Side-chain changes in a minibinder directed at the bacterial protein MlpB

The target, MlpB, had the sequence: MTKDGLPKELVCMVNNMYMGKKQFPVEFADKMYYGCCEMCVKTIKNESQVREALDPVTGKKVDKSSAFIALKKGSTNGDVEYFESEQNYKKYLAQTL

The starting design, a helical minibinder of 93 residues, had the sequence: SSREEMMEAVARFLMRNGLEREDARQMAENYVDWYEMEREEWRRRGGRGRDEEEEERRIMDQMMRRVRRHLRKLYERPEFREEVRRRRRRRRS

Structure prediction before any mutation:
Amino acid sequence: MTKDGLPKELVCMVNNMYMGKKQFPVEFADKMYYGCCEMCVKTIKNESQVREALDPVTGKKVDKSSAFIALKKGSTNGDVEYFESEQNYKKYLAQTL
Amino acid sequence: SSREEMMEAVARFLMRNGLEREDARQMAENYVDWYEMEREEWRRRGGRGRDEEEEERRIMDQMMRRVRRHLRKLYERPEFREEVRRRRRRRRS
């Protein structure tokens, strides 16, 4: 699928899982994040580490609000990965599992 | 089972595992909606008859695995564990 990027508003960014349903929005510093309940909303507001992930290709921090988000290879549970760019995601896809 | 029954069961499970009632209800709604979307997708693929009951059980099992994984990720956070402990002390008083 050439459109493997997931809409961020369908992802719970506390558990890093694709939920397939519109999540509760959280605005922080003019950026939008999403969570599945009031507890997740508070967590995103209060904890900077929850707003960030590591790009699995480069190992660098990426802000979840601007990441390219896709399903983790091999996961049947909706786990997602966050990438700095679609280009990094394409490199990830080329890797052998 | 009906949507309401699934909502109640998942929410009860989540509350037993430390979530406040409203958080548990919100989370349960996410997973039951996921279940319904998966079931609808299977039906759109032409799913019918005897296979429907088996597929519904498979999707239900997938939903519960996601619920349990979500809980595990929450319990990896010290702030969540402390909050659960604090609330349980309050309920016992």

The site on MlpB consisted largely of loops, taking in Val14 to Lys21, Gln23, Cys36, Cys37, Glu47 and Thr76 to Asp79. A strand supplied Phe24, and a helix supplied Glu38, Met39, Cys40 and Thr43. The binder faced this surface mainly with its second and third helices, assisted by the following loop and the start of the fourth helix. Each mutant was made from the best design so far and compared with it. All structures and effects on binding described here were computed, and none was measured experimentally.

1. E79K was expected to give a stronger binder than the starting design. Glu79, in the binder's fourth helix, had lain close to the like-charged target Glu47. Lysine made only marginal contact with that residue, so the gain probably came from relieving repulsion more than from any new bond. The change was carried forward.

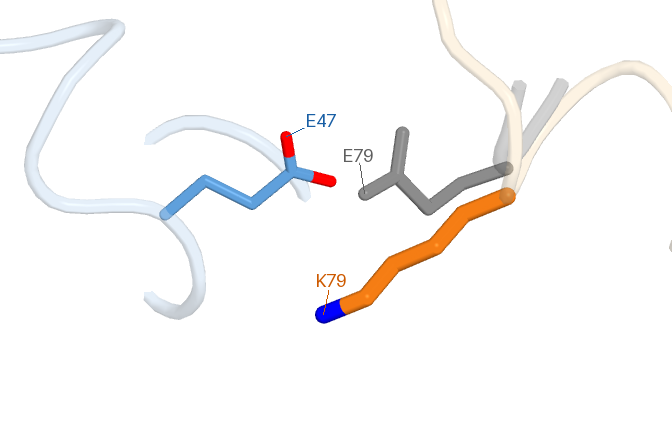
E79K beside target Glu47, with the old side chain in gray, the new one in orange and the target in blue. The close-ups each come from a single predicted structure, whose polar contacts are dashed; the discussion ignores those that don't recur across predictions.

2. The mutant N30L+R77E underperformed by a wide margin in silico. In the binder's second helix, Asn30 had hydrogen-bonded to target Gln23 and the backbone of Cys36, whereas leucine could only rest against target Met19, Lys21 and Cys36. In the binder's loop, Glu77 reached target Thr43, Gln49 and Val50, but replaced a salt bridge to target Glu47 with a meeting of like charges. Either loss could have been responsible, and neither change was kept.

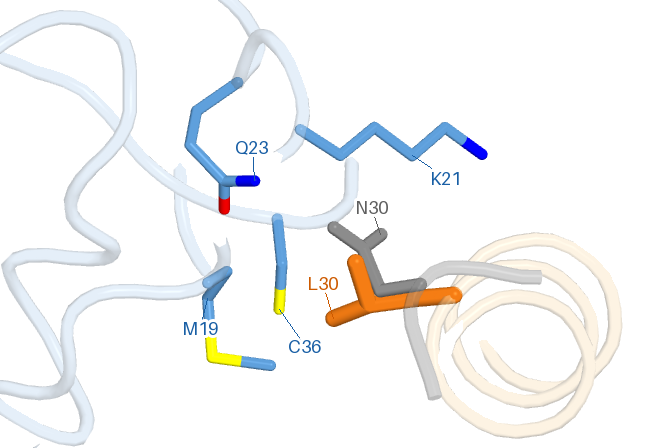
N30L among target Met19, Lys21, Gln23 and Cys36.

3. With E22R+H70M, predicted binding strengthened. Binder Glu22 had made no lasting contact, while arginine reached from the second helix to form a salt bridge with target Glu38. In the third helix, Met70 gave up the histidine's hydrogen bond to target Asn15 but stayed against that residue, and binder Met27 gained contact with target Cys37. The charge pair and the more hydrophobic side chain were both plausible contributors, and the changes were carried forward together.

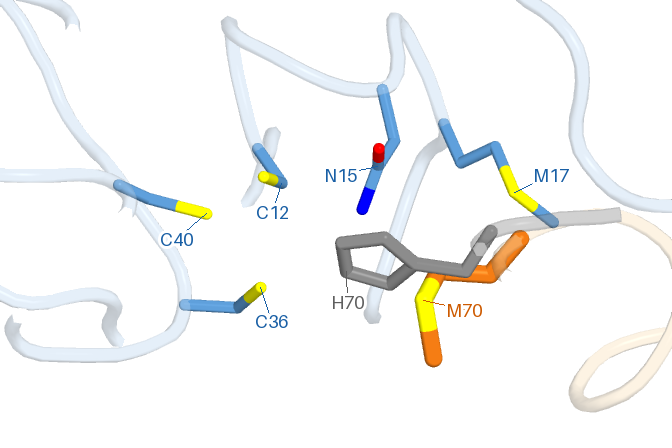
H70M with target Asn15, Met17 and the nearby Cys12, Cys36 and Cys40.

4. Y31H+R69S outperformed the best design so far in silico. Binder His31 lay against target Met19, as the tyrosine had. Ser69, in the third helix, still touched target Asn77 but lacked the arginine's salt bridge to target Asp79. Elsewhere, binder Gln62 and Arg66 gained hydrogen bonds to the target backbone at Thr76 and Asn77, respectively, and binder Met70 met target Met17. The third helix may have settled better against these loops, though neither change could be credited alone. Both were retained.

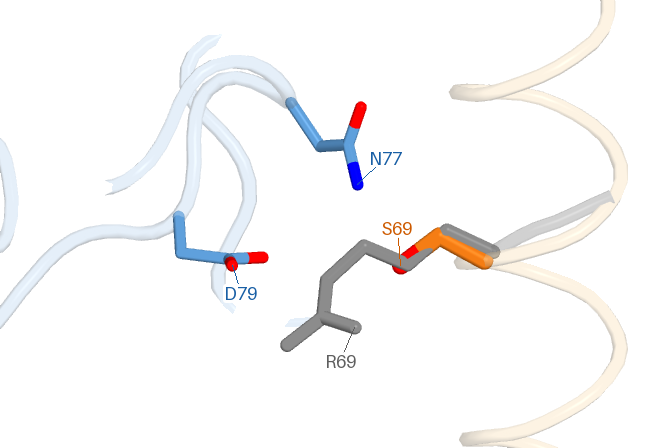
R69S next to target Asn77 and Asp79.

5. D23S+L74M left predicted binding essentially unchanged. Like the aspartate, binder Ser23 touched target Cys37 and hydrogen-bonded to the backbone of Met39, although it no longer packed against that methionine. Binder Met74, in the third helix, kept the leucine's contact with target Met39 and lost that with Asn15. The lost contacts appeared to matter little, and the mutant was not adopted.

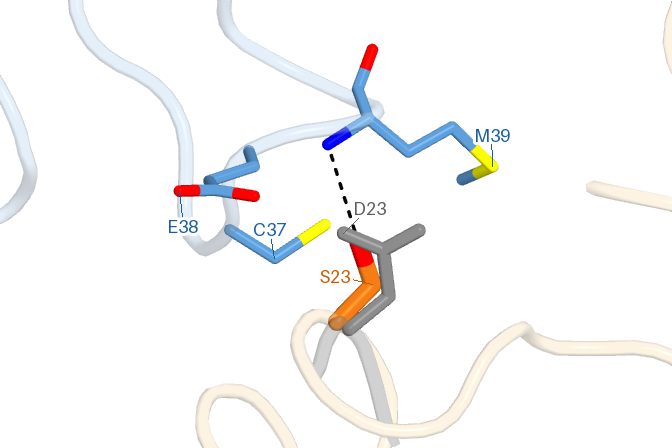
D23S alongside target Cys37, Glu38 and Met39.

6. In silico, Q26V+K73V was on a par with the best design so far. Binder Val26 still lay against target Phe24 and Cys37, and binder Val73 against target Asn15. The hydrogen bonds from these positions to the target backbone at Glu38 and Asn15 disappeared, as did the salt bridge to target Asp79 and the bond from binder Asn30 to target Cys36. The contacts did not explain why these losses cost so little. Neither valine was kept.

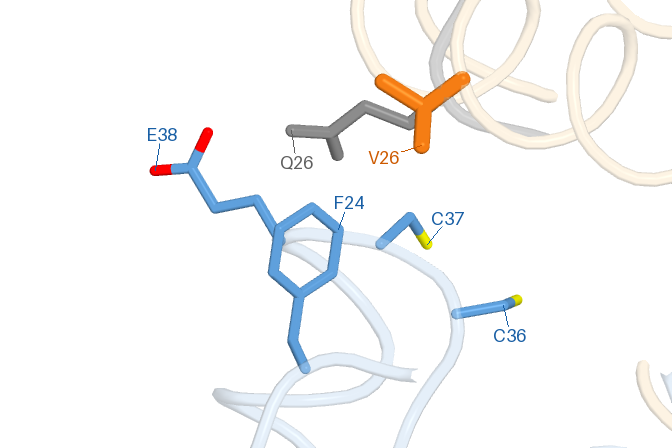
Q26V facing target Phe24, Cys36, Cys37 and Glu38.

7. L74I made no appreciable difference to expected binding. Isoleucine stayed against target Met39 but lost touch with target Asn15, while binder Arg77 gained a hydrogen bond to target Thr43. A differently branched hydrophobic side chain seemed to serve equally well beside the methionine, and leucine remained in place.

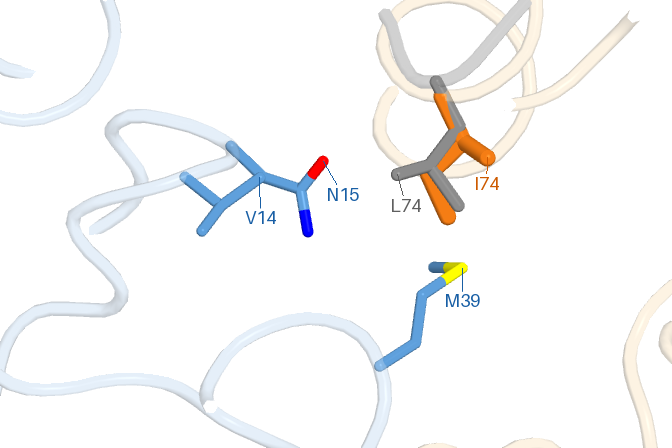
L74I near target Val14, Asn15 and Met39.

8. The M37Q mutant roughly matched the best design so far in silico. Met37, in the binder's second helix, had rested on target Gly20, and glutamine hydrogen-bonded to that residue's backbone instead. Glycine leaves the main chain accessible to either kind of contact, which may explain the even exchange. The change was not taken up.

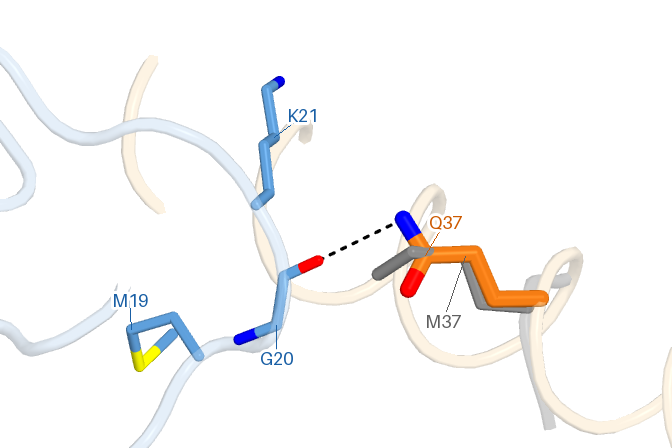
M37Q beside target Met19, Gly20 and Lys21.

9. D23E+M70I was expected to be a weaker binder. Longer than aspartate by a methylene group, binder Glu23 still touched target Met39 but lost the hydrogen bond to its backbone and the contact with target Cys37. Binder Ile70 kept the methionine's partners, target Asn15 and Met17, although binder Ser69 and Leu74 lost contact with target Asn77 and Asn15, respectively. Excess length at position 23 or awkward branching at position 70 could have spoiled the fit, and both changes were dropped.

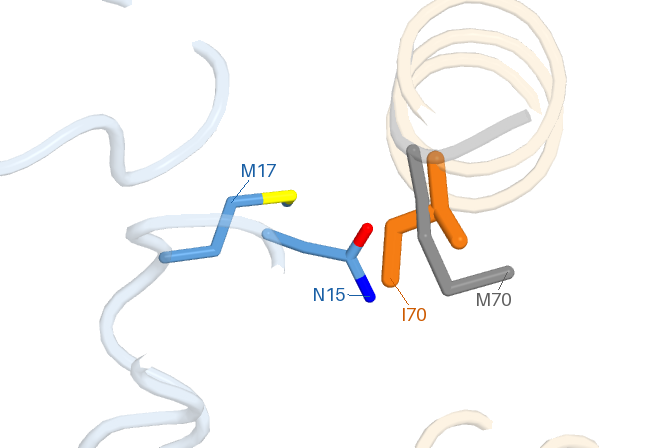
M70I with target Asn15 and Met17.

10. Predicted binding fell sharply with R66K+K73Y. Binder Lys66 reproduced the arginine's contacts, including hydrogen bonds to the target backbone at Tyr18 and Asn77. Binder Tyr73 lost the bond to the backbone of target Asn15, gained contact with Met17, and exchanged the salt bridge to Asp79 for a hydrogen bond. Binder Asn30 also parted from target Met19, and binder Gln62 from target Thr76. These shifts suggested a disturbed fit without fully explaining so large a decline. The mutant was discarded.

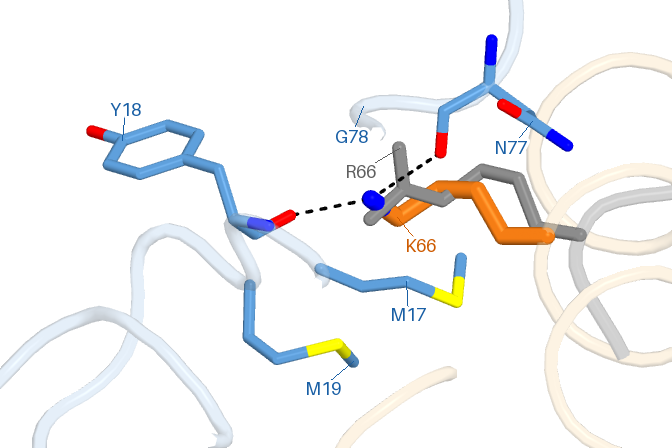
R66K among target Met17, Tyr18, Met19, Asn77 and Gly78.

11. On its own, D23S was expected to bind about as well as the best design so far. Serine again preserved the contact with target Cys37 and the hydrogen bond to the backbone of target Met39. Read alongside mutants 5 and 9, this suggested that a short hydrogen-bonding side chain sufficed here, with no need for a negative charge. Aspartate was retained.

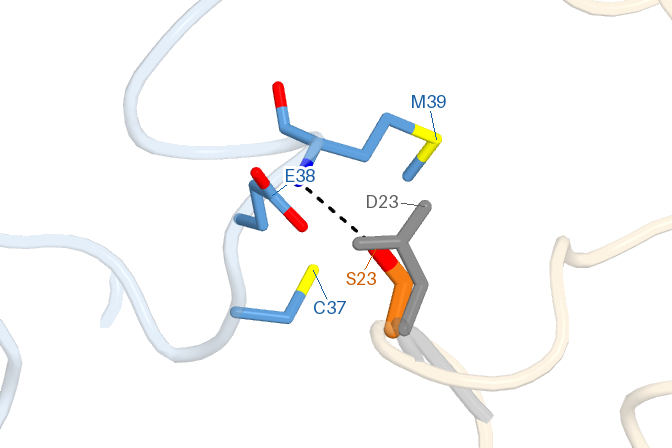
D23S next to target Cys37, Glu38 and Met39.

12. N30Q+R92A proved neutral in silico. Binder Gln30 kept the hydrogen bond to target Gln23 and the contact with Met19, and it touched target Cys36 without bonding to its backbone. Position 92, in the binder's fourth helix, had no stable partner on the target before or after. A longer amide thus seemed acceptable at position 30, perhaps because it still engaged target Gln23. Neither change was carried forward.

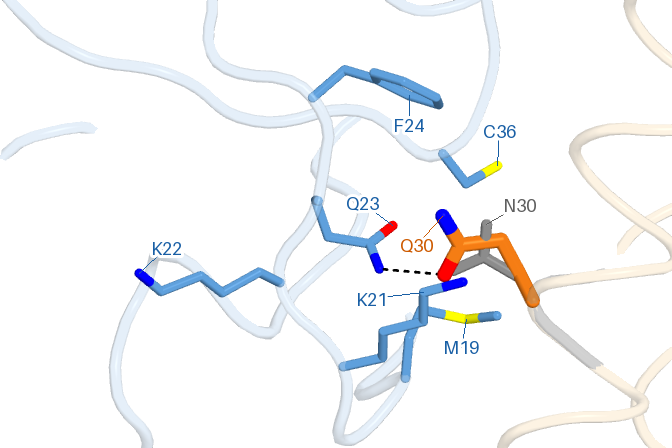
N30Q surrounded by target Met19, Lys21 to Phe24, and Cys36.

13. R65E+L74K underperformed in silico and was set aside. Binder position 65 only grazed target Asn77, whichever residue it held. Binder Leu74, by contrast, had fitted against target Asn15 and Met39, which lysine scarcely reached, and binder Met70 also lost contact with target Met17. Since isoleucine and methionine had been tolerated at position 74, the loss of hydrophobic packing was the likelier cause, although the charge reversal at position 65 could not be excluded.

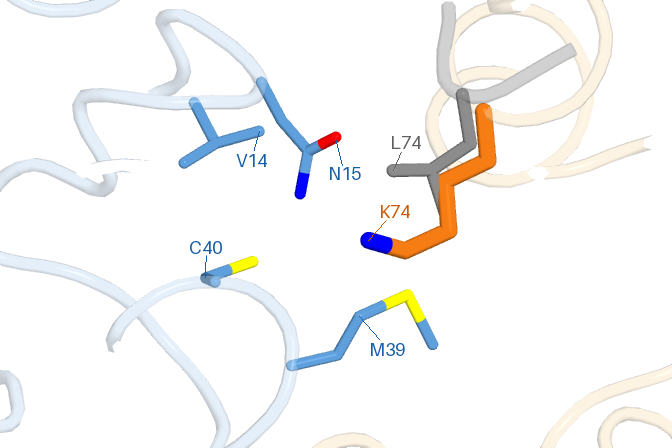
L74K near target Val14, Asn15, Met39 and Cys40.

14. A much weaker binder was predicted for N30Y+S69Y. Binder Tyr30 hydrogen-bonded to the backbone of target Lys22, abandoning the asparagine's bonds to target Gln23 and Cys36 and its contact with Met19. Binder Tyr69 gained a hydrogen bond to target Asp79, but binder Gln62 lost its bond to target Thr76, and binder Arg66 its hold on target Met17 and Tyr18. The bulky rings may have displaced more useful interactions than they supplied. Neither was kept.

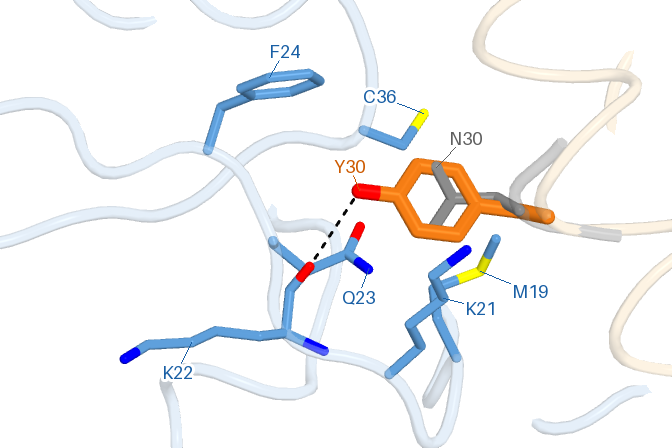
N30Y with target Met19, Lys21 to Phe24, and Cys36.

15. N30R+R66Y underperformed severely in silico. Binder Arg30 extended to target Phe24 and the backbone of Lys22, leaving the asparagine's partners behind. Binder Tyr66 lay against target Met17 and Thr76 to Gly78, but lacked the arginine's hydrogen bonds to the target backbone at Tyr18 and Asn77. A new salt bridge between binder Lys79 and target Glu47 apparently could not offset these losses, and the mutant was rejected.

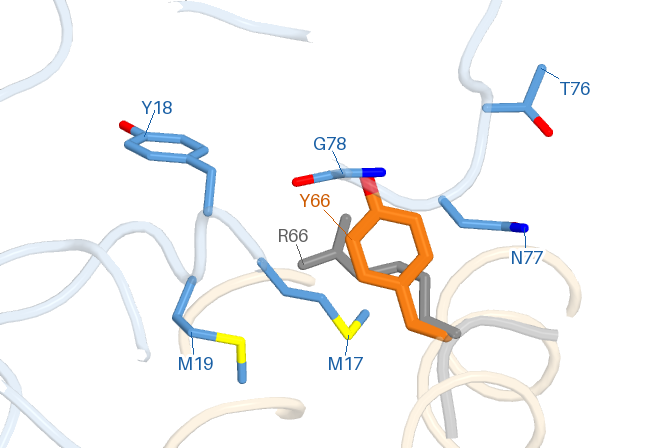
R66Y between target Met17 to Met19 and Thr76 to Gly78.

16. The R22E+N30Y mutant was expected to be a far weaker binder. Returning binder position 22 to glutamate removed the salt bridge to target Glu38. Binder Tyr30 stayed in touch with target Met19 this time, but again bonded to the target backbone at Lys22 instead of to Gln23 and Cys36. This was consistent with a preference for an amide at position 30, although the lost charge pair may have shared the blame. Both changes were discarded.

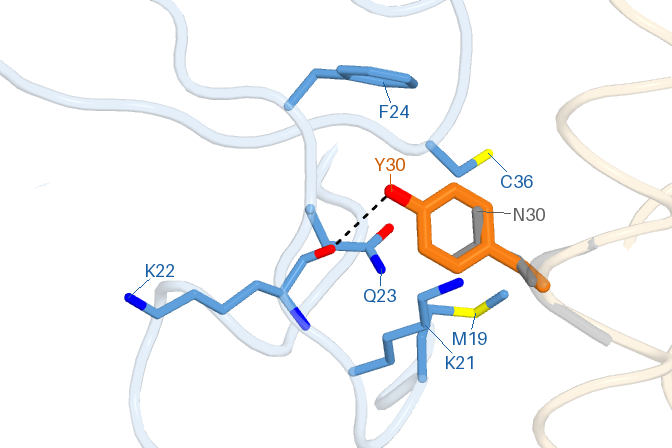
N30Y among target Met19, Lys21, Lys22, Gln23, Phe24 and Cys36.

17. L74M alone was predicted neither to strengthen nor to weaken binding appreciably. As in mutant 5, methionine maintained the contact with target Met39 and relinquished that with Asn15. This supported the inference that covering target Met39 was the main role of the position. The change was not adopted.

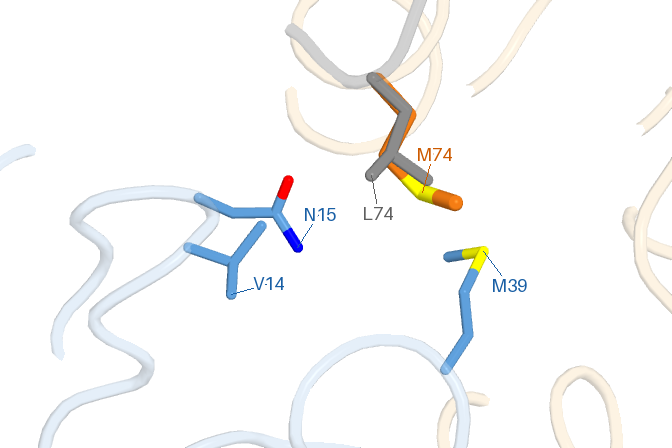
L74M beside target Val14, Asn15 and Met39.

18. R66Y+S69I greatly underperformed the best design so far in silico. Binder Ile69 touched target Asn77, as serine had. Binder Tyr66 also touched Asn77, but lost the contact with target Met17 and the hydrogen bonds to the target backbone. Binder Met70 and Leu74 parted from target Met17 and Asn15, respectively. New hydrogen bonds from binder Arg65 to target Thr76 and Asn77, and a salt bridge from binder Lys79 to target Glu47, did not compensate. A poorer seating of the third helix was a plausible cause, and neither change was kept.

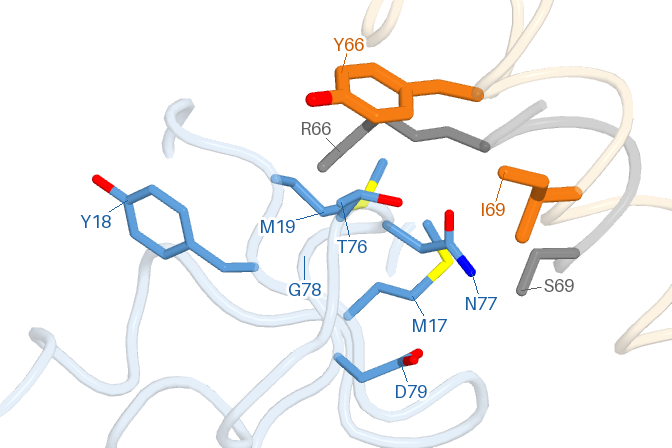
R66Y+S69I with target Met17 to Met19 and Thr76 to Asp79.

The best design overall was mutant 4, which carried E22R+Y31H+R69S+H70M+E79K. It was expected to be a much stronger binder than the starting design, and its interface was modeled with confidence. Its sequence was: SSREEMMEAVARFLMRNGLERRDARQMAENHVDWYEMEREEWRRRGGRGRDEEEEERRIMDQMMRRVRSMLRKLYERPKFREEVRRRRRRRRS

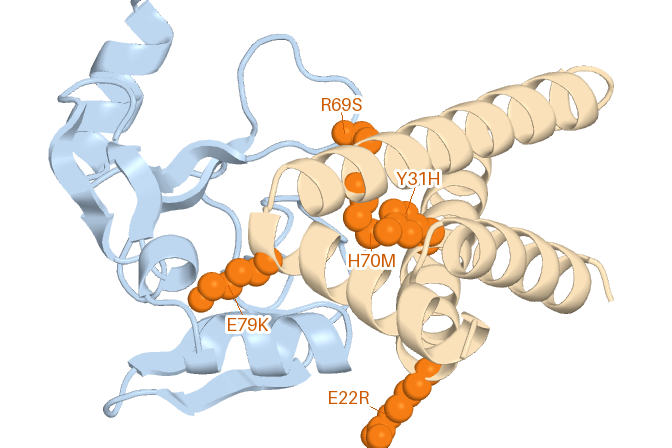
The whole final complex, with MlpB in pale blue, the binder in pale orange and the side chains that differ from the start as orange spheres.

Taken together, the predictions favored a binder that hydrogen-bonded to the loops of MlpB from both main helices. They pointed to an amide, asparagine or glutamine, at binder position 30 to engage target Gln23, and to arginine at position 66 to span the target backbone at Tyr18 and Asn77. Every large decline involved leucine, tyrosine or arginine at position 30, or lysine or tyrosine at position 66, though always alongside another change. Nearby, the predictions favored a short polar residue at position 23 for the backbone of target Met39, and leucine, isoleucine or methionine at position 74 to cover that residue. Binder Met70, against target Asn15 and Met17, arrived in a favorable pair of changes, as did binder His31 and Ser69. Positions 26 and 73 tolerated valine, and position 37 glutamine.

The predictions also favored positive charge opposite the target's glutamates, with binder Arg22 facing target Glu38 and binder Arg77 and Lys79 facing target Glu47, although only the effect at position 79 was isolated. They argued against acidic residues at those positions, lysine at position 74, and bulky substitutions that traded hydrogen bonds to the target's loops for surface contact.